Engineer: The site on this target, a Cro/CI family transcriptional regulator from Betaproteobacteria, features a tyrosine in a loop between helices. The binder is an antibody Fv, with each chain numbered sequentially.

Target: MVRSHLVELMRRHYLKATELARLANVNRSTVAALTRDRATRVDLSALERICTVLGCGLGDLLEIVPDEPRQNDNPPTARAT

Starting binder: VH: EVQLEQSGAELMKPGASVKISCKATGYTFTDDIFEWIKQRPGHSLEWIGEIYPESGKTYYNEKVKGKVTFTADASSNTAYMQLSSLTSEDSAVYYCARPDEDNKYWGQGTTLTVSS VL: DIELTQSPATLSVTPGDSVSLSCRASQSIGLSAHWYQQKSHESPRLLIKYVSMLLSGIPSRFSGSGSGTDFTLSINSVETEDFGVYFCQQRYSRPITFGGGTKLDIK

Modelled complex:
């Protein structure tokens, strides 16, 4: 699955979703969909503009991760190292 | 409303270690980030780094590599910064801060004095 | 690391004067220029984010402008409560950095 890191990036950059949408000139619905991990289609130009405002690469914004399990996993909050 | 309360570590000898705490009240469990900032008298603010308490992920300024260790306890909403092998150059006020889209909350600061 | 150079180091003014504080970045930081105020014996306080966006509760006599590498904080008609040190900050890339500060003093 593709996971969006937009919530983390917005918080670190002092941005509300509405402010990011304005600065990047993208629809608020696009930003909202990315913050909720519900985006199935995203305009590449919108992704470019968002990354430009945040000073990040596309790989910082989007990550391919394993599908999330919903069974009775033990919930370790931290990765042990 | 979020408030950040720092511990009161003060007077240390060279070579010692100290651990400064920063407790958030009014905590929102997800998306927390704690930053640490140093301010020596007559100097500017220096970003030391940041920690994500839930995951334990940390980022350090290269200038403090080997000097500083961040930890956190997400269940108590508390972040910690340990400074090791103290010297007089570590004498400063240390702030914790929590970035937020509406405001950036700062702790009251912890003054550290390292004297022989 | 991105260096932020603030000028002047000190401004001595009389209440009612208008002032401009400069912050220059060593490379482009886009719009990620933020301004803090620090009064004596206090923690820094965020005044302006993203060049020109005033935080809630900040008086409208404060304004910001600039882009790329050159940024300005302006105070129209300085009040006695405005004296203190002003820092610019960039959050475009790690490490986060601050300017050296401009001290606003009473003349």
């Amino acid at each position: 699955m593709v996971r969006s890191h937009l919530v983390e990036l917005m918080r670190r950059h002092y941005l509300k979703a509405t402010e990011l949408a304005r600065l990047a000139n993208v629809n608020r619905s696009t930003v909202a969909a990315l913050t909720r991990d519900r985006a199935t289609r995203v305009d590449l130009s919108a992704l470019e503009r968002i990354c430009t405002v945040l000073g990040c690469g596309l790989g910082d914004l989007l990550e391919i991760v394993p599908d999330e399990p919903r069974q009775n996993d033990n919930p370790p909050t931290a990765r042990a190292t | 409303e979020v408030q950040l309360e720092q511990s009161g570590a003060e007077l240390m000898k060279p070579g010692a270690s100290v651990k400064i705490s920063c407790k958030a009240t009014g905590y929102t469990f997800t998306d927390d980030i704690f930053e640490w900032i140093k301010q020596r008298p007559g100097h500017s603010l220096e970003w030391i780094g940041e920690i994500y308490p839930e995951s334990g992920k940390t980022y350090y300024n290269e200038k403090v590599k080997g000097k500083v260790t961040f930890t956190a306890d997400a269940s108590s909403n508390t972040a910690y910064m340990q400074l090791s092998s103290l010297t007089s150059e570590d004498s400063a006020v240390y702030y914790c801060a929590r970035p937020d889209e509406d405001n950036k909350y700062w702790g009251q600061g912890t003054t550290l004095t390292v004297s022989s | 690391d991105i260096e932020l150079t603030q000028s002047p180091a000190t401004l001595s003014v009389t209440p009612g004067d208008s002032v401009s504080l400069s912050c220059r970045a060593s490379q482009s930081i886009g719009l990620s220029a933020h301004w803090y105020q620090q009064k004596s014996h206090e923690s820094p306080r965020l005044l302006i984010k993203y060049v020109s966006m005033l935080l809630s509760g900040i008086p409208s006599r404060f304004s910001g402008s600039g882009s790329g590498t050159d940024f300005t904080l302006s105070i129209n008609s300085v009040e006695t409560e405005d004296f203190g040190v002003y820092f610019c900050q960039q959050r475009y890339s790690r490490p986060i950095t601050f300017g050296g500060g401009t001290k606003l003093d009473i003349k």

How does the binder meet that tyrosine?

Analyst: Target Tyr14 sits between the chains, hydrogen-bonding to heavy Lys104 and light Tyr36, Lys49, Gln89 and Arg91. Nearby, heavy Glu50 forms a salt bridge with target Arg12. All structures and binding outcomes here are computed, with nothing measured.

Engineer: Is a design with methionine in place of heavy Pro99 and asparagine in place of light Arg94 worth synthesizing for tighter binding?

Analyst: Probably not; predicted binding looks unchanged. Met99 packs against target Tyr14 as proline does, and Asn94 replaces a like-charge encounter with target Arg12 with a hydrogen bond. Tyr14 gains heavy Glu35 as a partner but loses light His34 and Tyr36, so the changes may cancel.

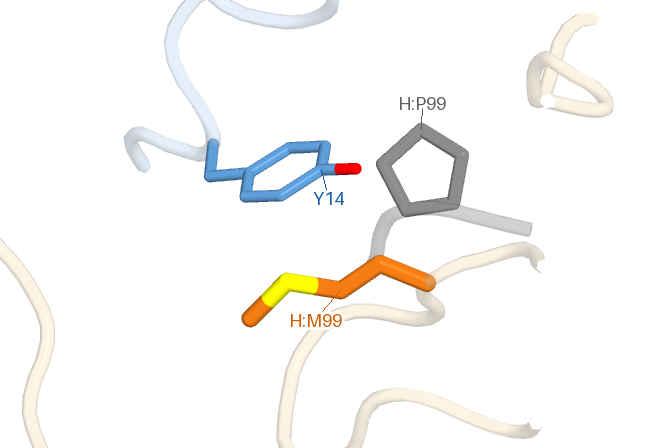
Methionine in place of heavy Pro99 near target Tyr14, with the old binder laid onto the new pose (old side chain gray, new orange, target blue). Throughout, dashed lines are the polar contacts of just the one model drawn; the text counts only contacts that most of the models share.

Engineer: Are glutamine in place of heavy Glu54 and lysine in place of light Arg94 neutral together?

Analyst: No, they are predicted to be detrimental. Glu54 has no steady contact, while Arg94 lies against target Arg12. The variant cannot be placed reliably, and this pair cannot separate the mutations' effects.

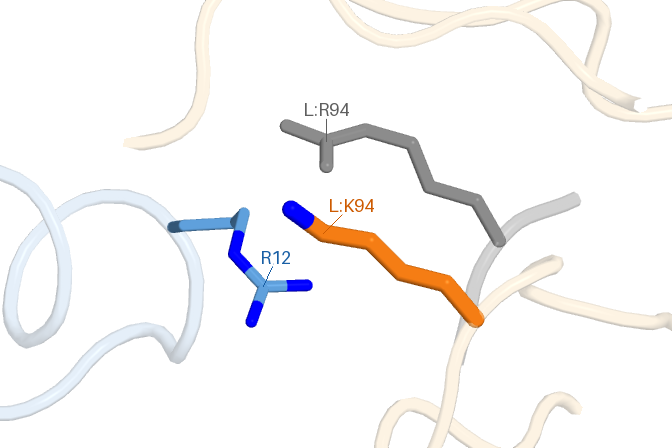
Lysine in place of light Arg94, with target Arg12.

Engineer: Should I expect lysine in place of light Arg94, alone, to leave binding intact?

Analyst: Expect a change for the worse. Lysine keeps a positive charge near target Arg12 but loses arginine's packing, which may have offset the repulsion.

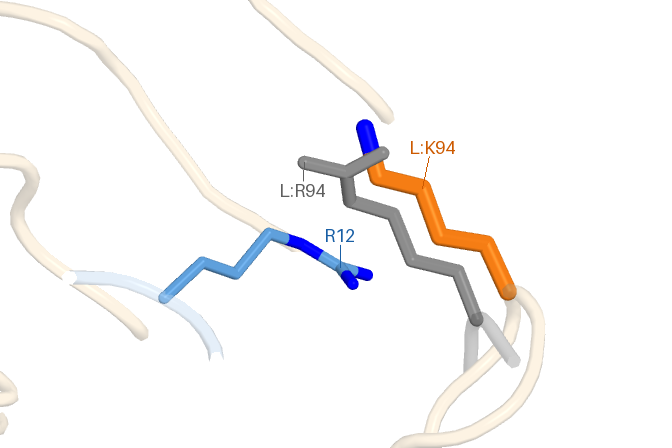
Lysine in place of light Arg94, beside target Arg12.

Engineer: Is phenylalanine in place of light Lys49, with glutamate in place of light Tyr92, worth making?

Analyst: No, it is predicted to bind far worse. Framework Lys49 packs against target Tyr14, hydrogen-bonds to its backbone and forms a salt bridge with target Glu19; Tyr92 rests on target Gly55. Phenylalanine cannot supply those polar bonds, but no dependable pose emerges, and either mutation could be responsible.

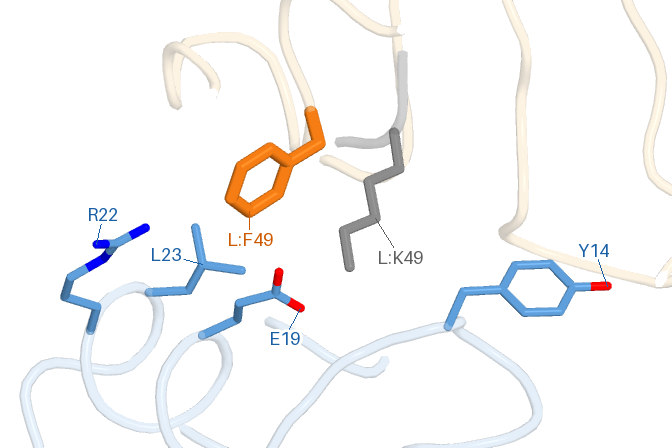
Phenylalanine in place of light Lys49, with target Tyr14, Glu19, Arg22 and Leu23.

Engineer: Is phenylalanine in place of light Arg91 a neutral change?

Analyst: No, it is predicted to hurt. This CDR-L3 arginine packs against target Tyr14 and hydrogen-bonds to it and to target Arg12's backbone. The new pose is uncertain, but a nonpolar ring may suit these polar surroundings poorly.

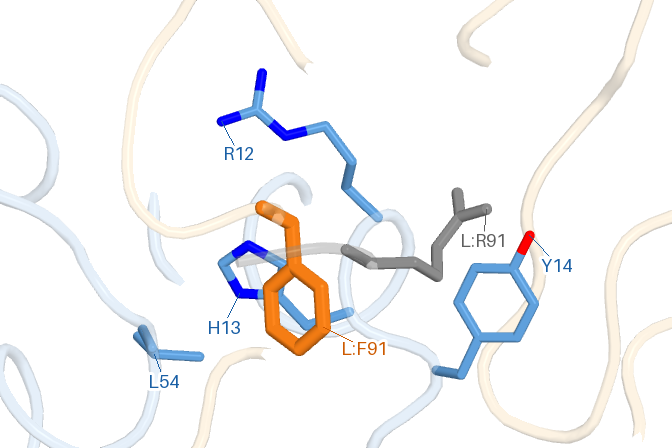
Phenylalanine in place of light Arg91, with target Arg12, His13, Tyr14 and Leu54.

Engineer: Does glycine in place of light Lys49 leave binding intact?

Analyst: It changes predicted binding greatly, for the worse, and leaves no reliable pose. Glycine has no side chain to reach target Tyr14 or Glu19. This mutation stands alone, suggesting that the lysine anchors the interface.

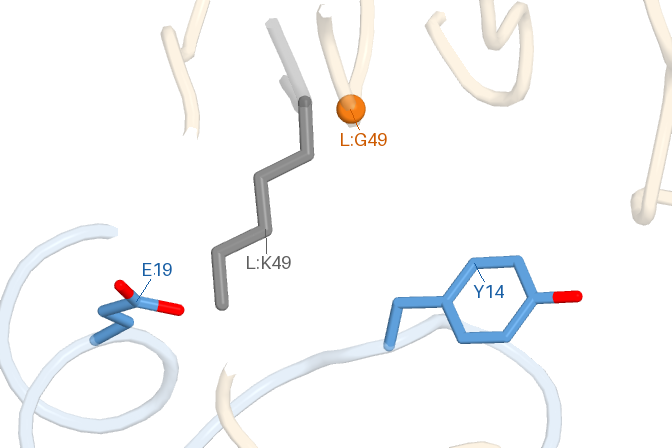
Glycine in place of light Lys49, with target Tyr14 and Glu19.

Engineer: Would leucine in place of heavy Glu101 and serine in place of heavy Asp102 be worth synthesizing?

Analyst: No, that design is predicted to bind more weakly. In CDR-H3, Glu101 packs against target Leu15 and Lys16, and Asp102 forms a salt bridge with Lys16. Leu101 only grazes target Tyr14, Ser102 holds nothing steadily, and heavy Glu50 loses its salt bridge too. Either mutation could be loosening the fit.

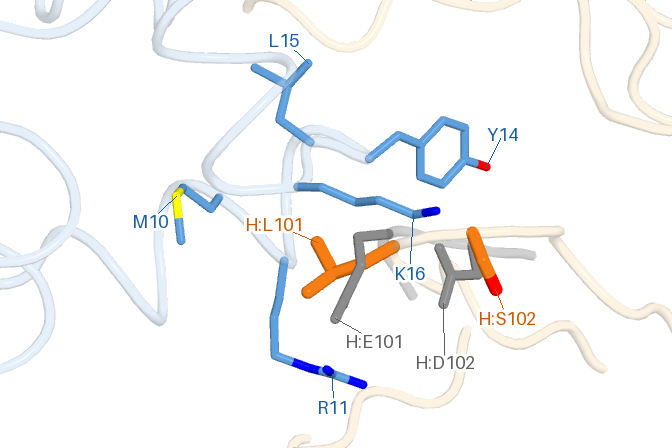
Leucine and serine in place of heavy Glu101 and Asp102, with target Met10, Arg11, Tyr14, Leu15 and Lys16.

Engineer: Are leucine in place of heavy Tyr52 and glutamate in place of heavy Asp100 neutral?

Analyst: No, the prediction is weaker binding. Tyr52 packs against target Glu8, and Asp100 brushes target Arg11 and Tyr14. Neither replacement keeps a steady contact, so either loss may matter.

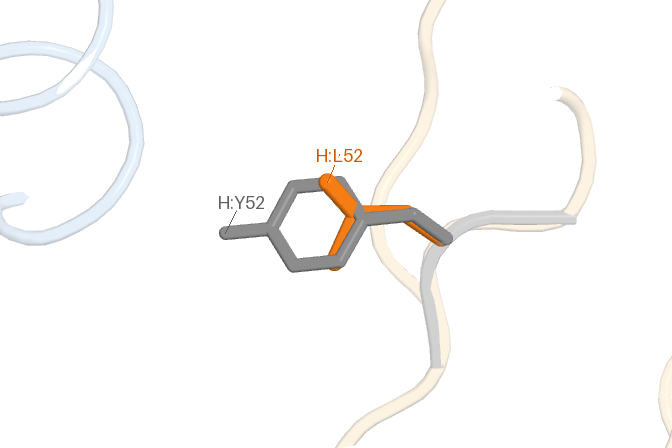
Leucine in place of heavy Tyr52, with the old binder laid onto the new pose and no target residue close enough to draw.

Engineer: Should isoleucine in place of light Tyr50 and glutamine in place of light Met53 change binding?

Analyst: They should leave predicted binding about intact. Tyr50 hydrogen-bonds to target His13 and packs against His13, Leu15 and Leu23; isoleucine keeps only Leu15. Gln53 gives up methionine's packing on Leu23 and skims target Glu19 and Arg22. The contacts don't explain why this costs so little.

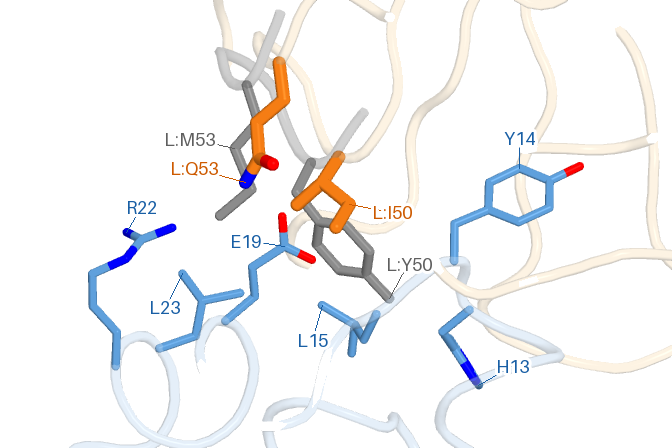
Isoleucine and glutamine in place of light Tyr50 and Met53, with target His13, Leu15, Glu19, Arg22 and Leu23.

Engineer: Is histidine in place of heavy Glu54 worth making?

Analyst: Probably not; modelled binding is about the same. Neither side chain at this CDR-H2 position touches the target steadily.

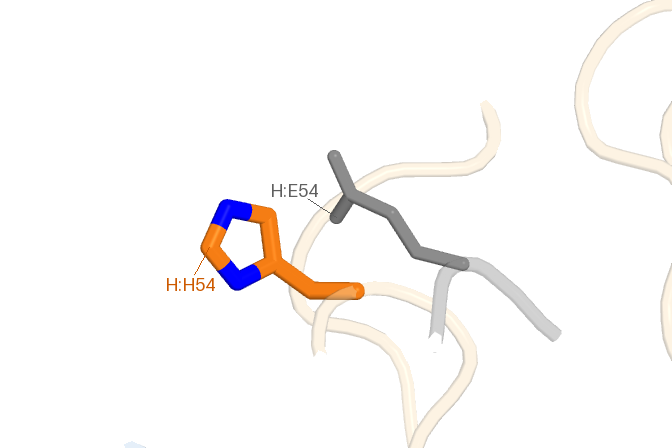
Histidine in place of heavy Glu54, with no target residue close enough to draw.

Engineer: Are aspartate in place of light Arg91 and glutamine in place of light Arg94 neutral?

Analyst: Yes, roughly neutral in the prediction. Asp91 trades arginine's contacts for a hydrogen bond to target His13, and Gln94 hardly reaches target Arg12. Light Gln89 loses its bond to target Tyr14, while heavy Glu101 gains backbone bonds to target Leu15 and Lys16. Those bonds, and less positive charge near Arg12, may compensate.

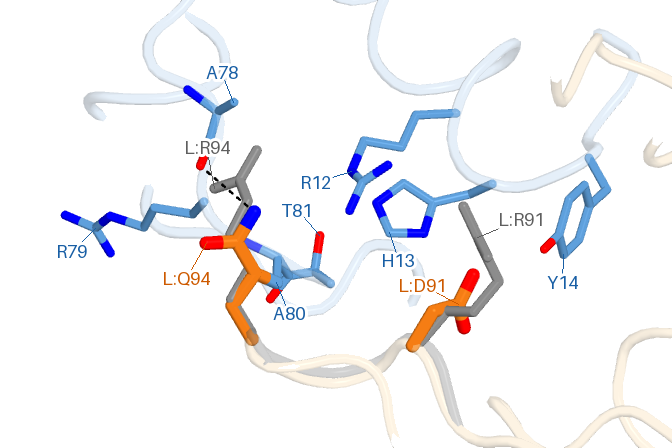
Aspartate and glutamine in place of light Arg91 and Arg94, near target Arg12, His13 and Tyr14, with the old binder laid onto the new pose.

Engineer: Does arginine in place of both heavy Ile33 and heavy Asp102 leave binding intact?

Analyst: No, expect a large change for the worse. Ile33 packs against target Arg12, and Asp102 pairs with target Lys16. Both mutations put positive charge where it would face positive charge, so repulsion is plausible, though there is no trustworthy pose to show it.

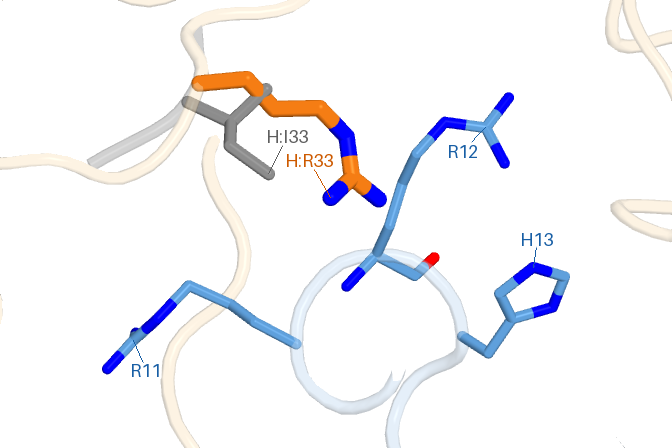
Arginine in place of heavy Ile33, laid onto the earlier design's pose, with target Arg11, Arg12 and His13.

Engineer: Is histidine in place of light Lys49, with isoleucine in place of light Arg91, worth synthesizing?

Analyst: No, its predicted binding is far worse, and its placement is unresolved. Both original residues hydrogen-bond to target Tyr14. Histidine is shorter than lysine and mostly uncharged, and isoleucine's side chain cannot hydrogen-bond, so both may contribute.

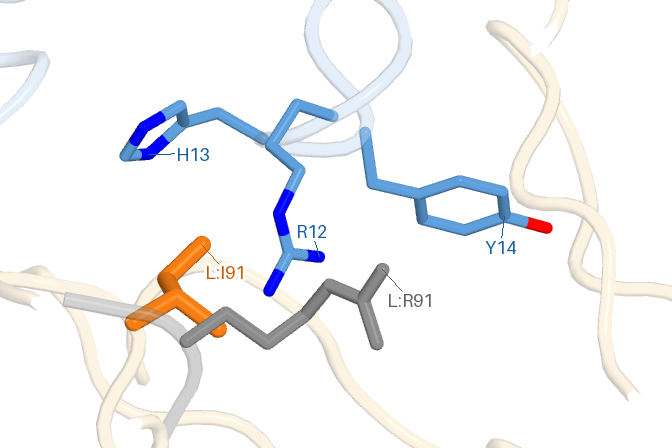
Isoleucine in place of light Arg91, with target Arg12, His13 and Tyr14.

Engineer: Is glycine in place of heavy Asp31 neutral?

Analyst: Yes, it is predicted to be about neutral. The backbone hydrogen bond to target Arg11 fades to a slight touch, apparently at little cost. The starting design remains the running best.

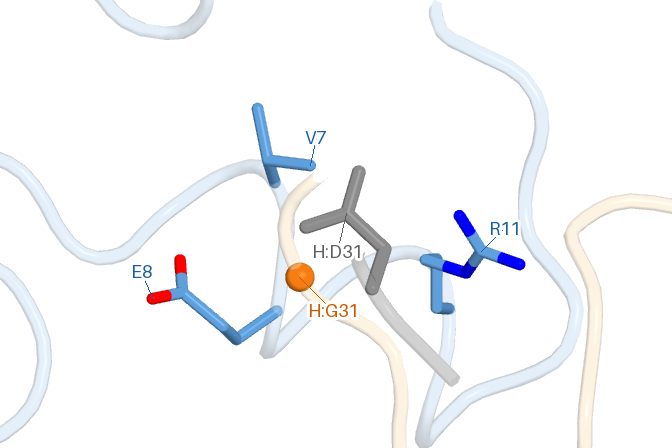
Glycine in place of heavy Asp31, with target Val7, Glu8 and Arg11.

Engineer: Should I expect valine in place of light Gly30 and isoleucine in place of light Met53 to change binding?

Analyst: Yes, for the better in the prediction, and both carry into the running best. Gly30 has no steady contact, whereas valine reaches from CDR-L1 to pack against target Thr52. Ile53 only brushes target Glu19 and Leu23. Light Tyr50 switches its backbone partner from target His13 to Val53, and heavy Glu101 gains a salt bridge to target Arg11 and a backbone bond to Leu15. Valine's packing may help, but neither mutation is isolated.

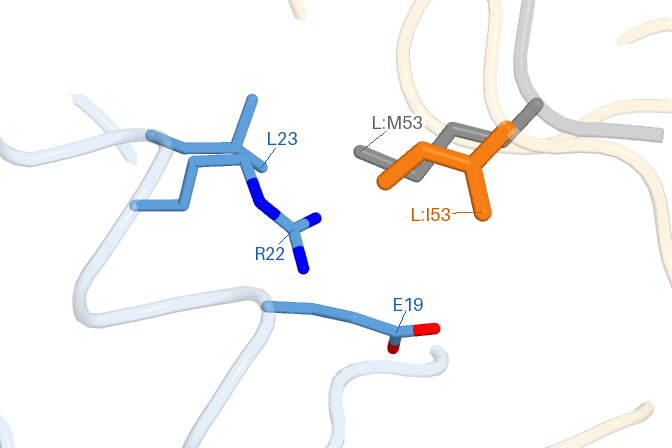
Isoleucine in place of light Met53, with target Glu19, Arg22 and Leu23.

Engineer: On that design, is methionine in place of heavy Glu101 worth making for tighter binding?

Analyst: Yes, likely worth it; predicted binding improves, and it joins the running best. Methionine gives up the salt bridge to target Arg11, keeps the backbone bond to Leu15, and extends its packing from Leu15 and Lys16 to Val7, Met10 and Arg11. Heavy Thr30 and Asp100 also gain backbone bonds with Arg11. A flexible nonpolar chain seems to suit this patch. Branched leucine misses it in the earlier design, though with Ser102 alongside.

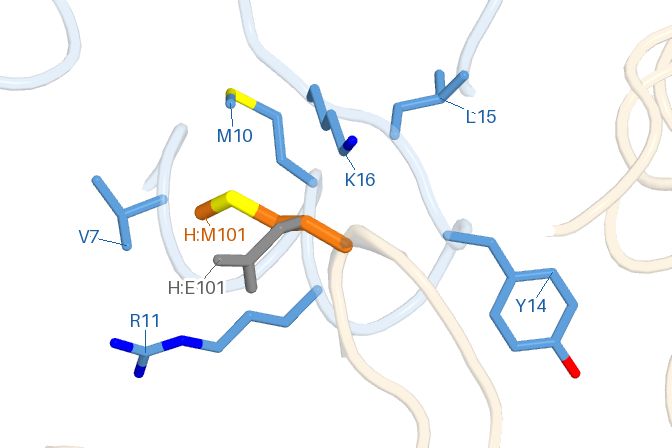
Methionine in place of heavy Glu101, with target Val7, Met10, Arg11, Tyr14, Leu15 and Lys16.

Engineer: Are histidine in place of light Tyr92 and tyrosine in place of light Arg94 neutral?

Analyst: No, they are predicted to be strongly detrimental. His92 retains little of tyrosine's packing on target Gly55, while Tyr94 replaces a like-charge encounter with packing and a hydrogen bond to target Arg12. Heavy Thr30 and Asp31 lose contacts, and heavy Asp32 gains one. These shifts don't readily explain so large a drop.

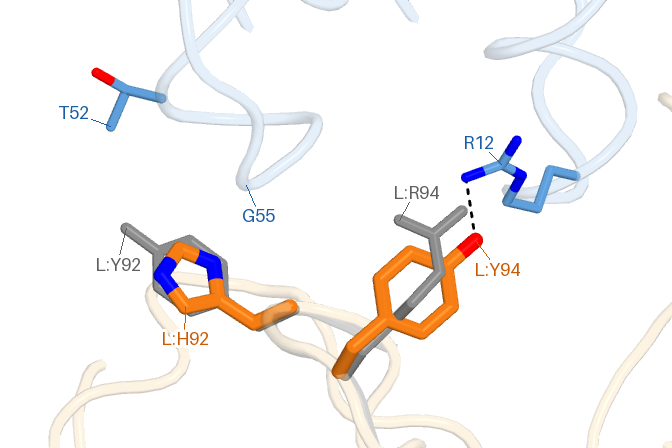
Histidine and tyrosine in place of light Tyr92 and Arg94, with target Arg12, Thr52 and Gly55.

Engineer: Do isoleucine in place of heavy Thr28 and glutamine in place of heavy Lys104 leave binding intact?

Analyst: They change predicted binding for the better, and both are kept. Position 28 has no steady contact either way. Gln104 still packs against target Tyr14 but loses lysine's hydrogen bond, and heavy Thr30 loses its bond to target Arg11. The contacts don't account for the gain, although less positive charge near a basic site might help.

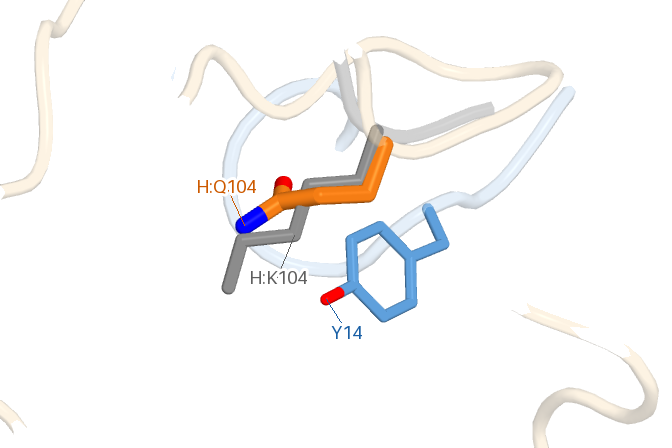
Glutamine in place of heavy Lys104, with target Tyr14.

Engineer: Which design is best overall?

Analyst: That last one, carrying heavy Ile28, Met101 and Gln104 and light Val30 and Ile53. It is predicted to bind far better than the start, with a confidently modelled interface.

Final binder: VH: EVQLEQSGAELMKPGASVKISCKATGYIFTDDIFEWIKQRPGHSLEWIGEIYPESGKTYYNEKVKGKVTFTADASSNTAYMQLSSLTSEDSAVYYCARPDMDNQYWGQGTTLTVSS VL: DIELTQSPATLSVTPGDSVSLSCRASQSIVLSAHWYQQKSHESPRLLIKYVSILLSGIPSRFSGSGSGTDFTLSINSVETEDFGVYFCQQRYSRPITFGGGTKLDIK

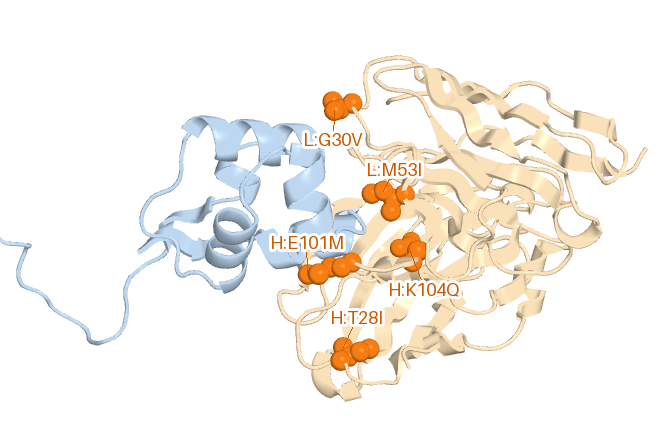
The whole final complex, with the target pale blue, the binder pale orange and side chains that differ from the start as orange spheres.

Engineer: So what does this target want from a binder?

Analyst: The predictions favor enclosing target Tyr14 with packing from heavy Pro99 and Gln104 and light His34 and Leu46, and hydrogen bonds from light Tyr36, Gln89 and Arg91. Light 49 wants lysine, reaching both Tyr14 and target Glu19. Acidic heavy Asp32 and Glu50 complement target Arg11 and Arg12, and methionine at heavy 101 covers the patch around target Met10 and Leu15. Valine at light 30 adds packing on target Thr52, though its benefit is seen only with Ile53.

They disfavor replacing light Lys49, or putting phenylalanine at light 91 or lysine at light 94. On the evidence of paired mutations only, they also favor keeping light Tyr92 and avoiding arginines at heavy 33 and 102, opposite the target's basic side chains.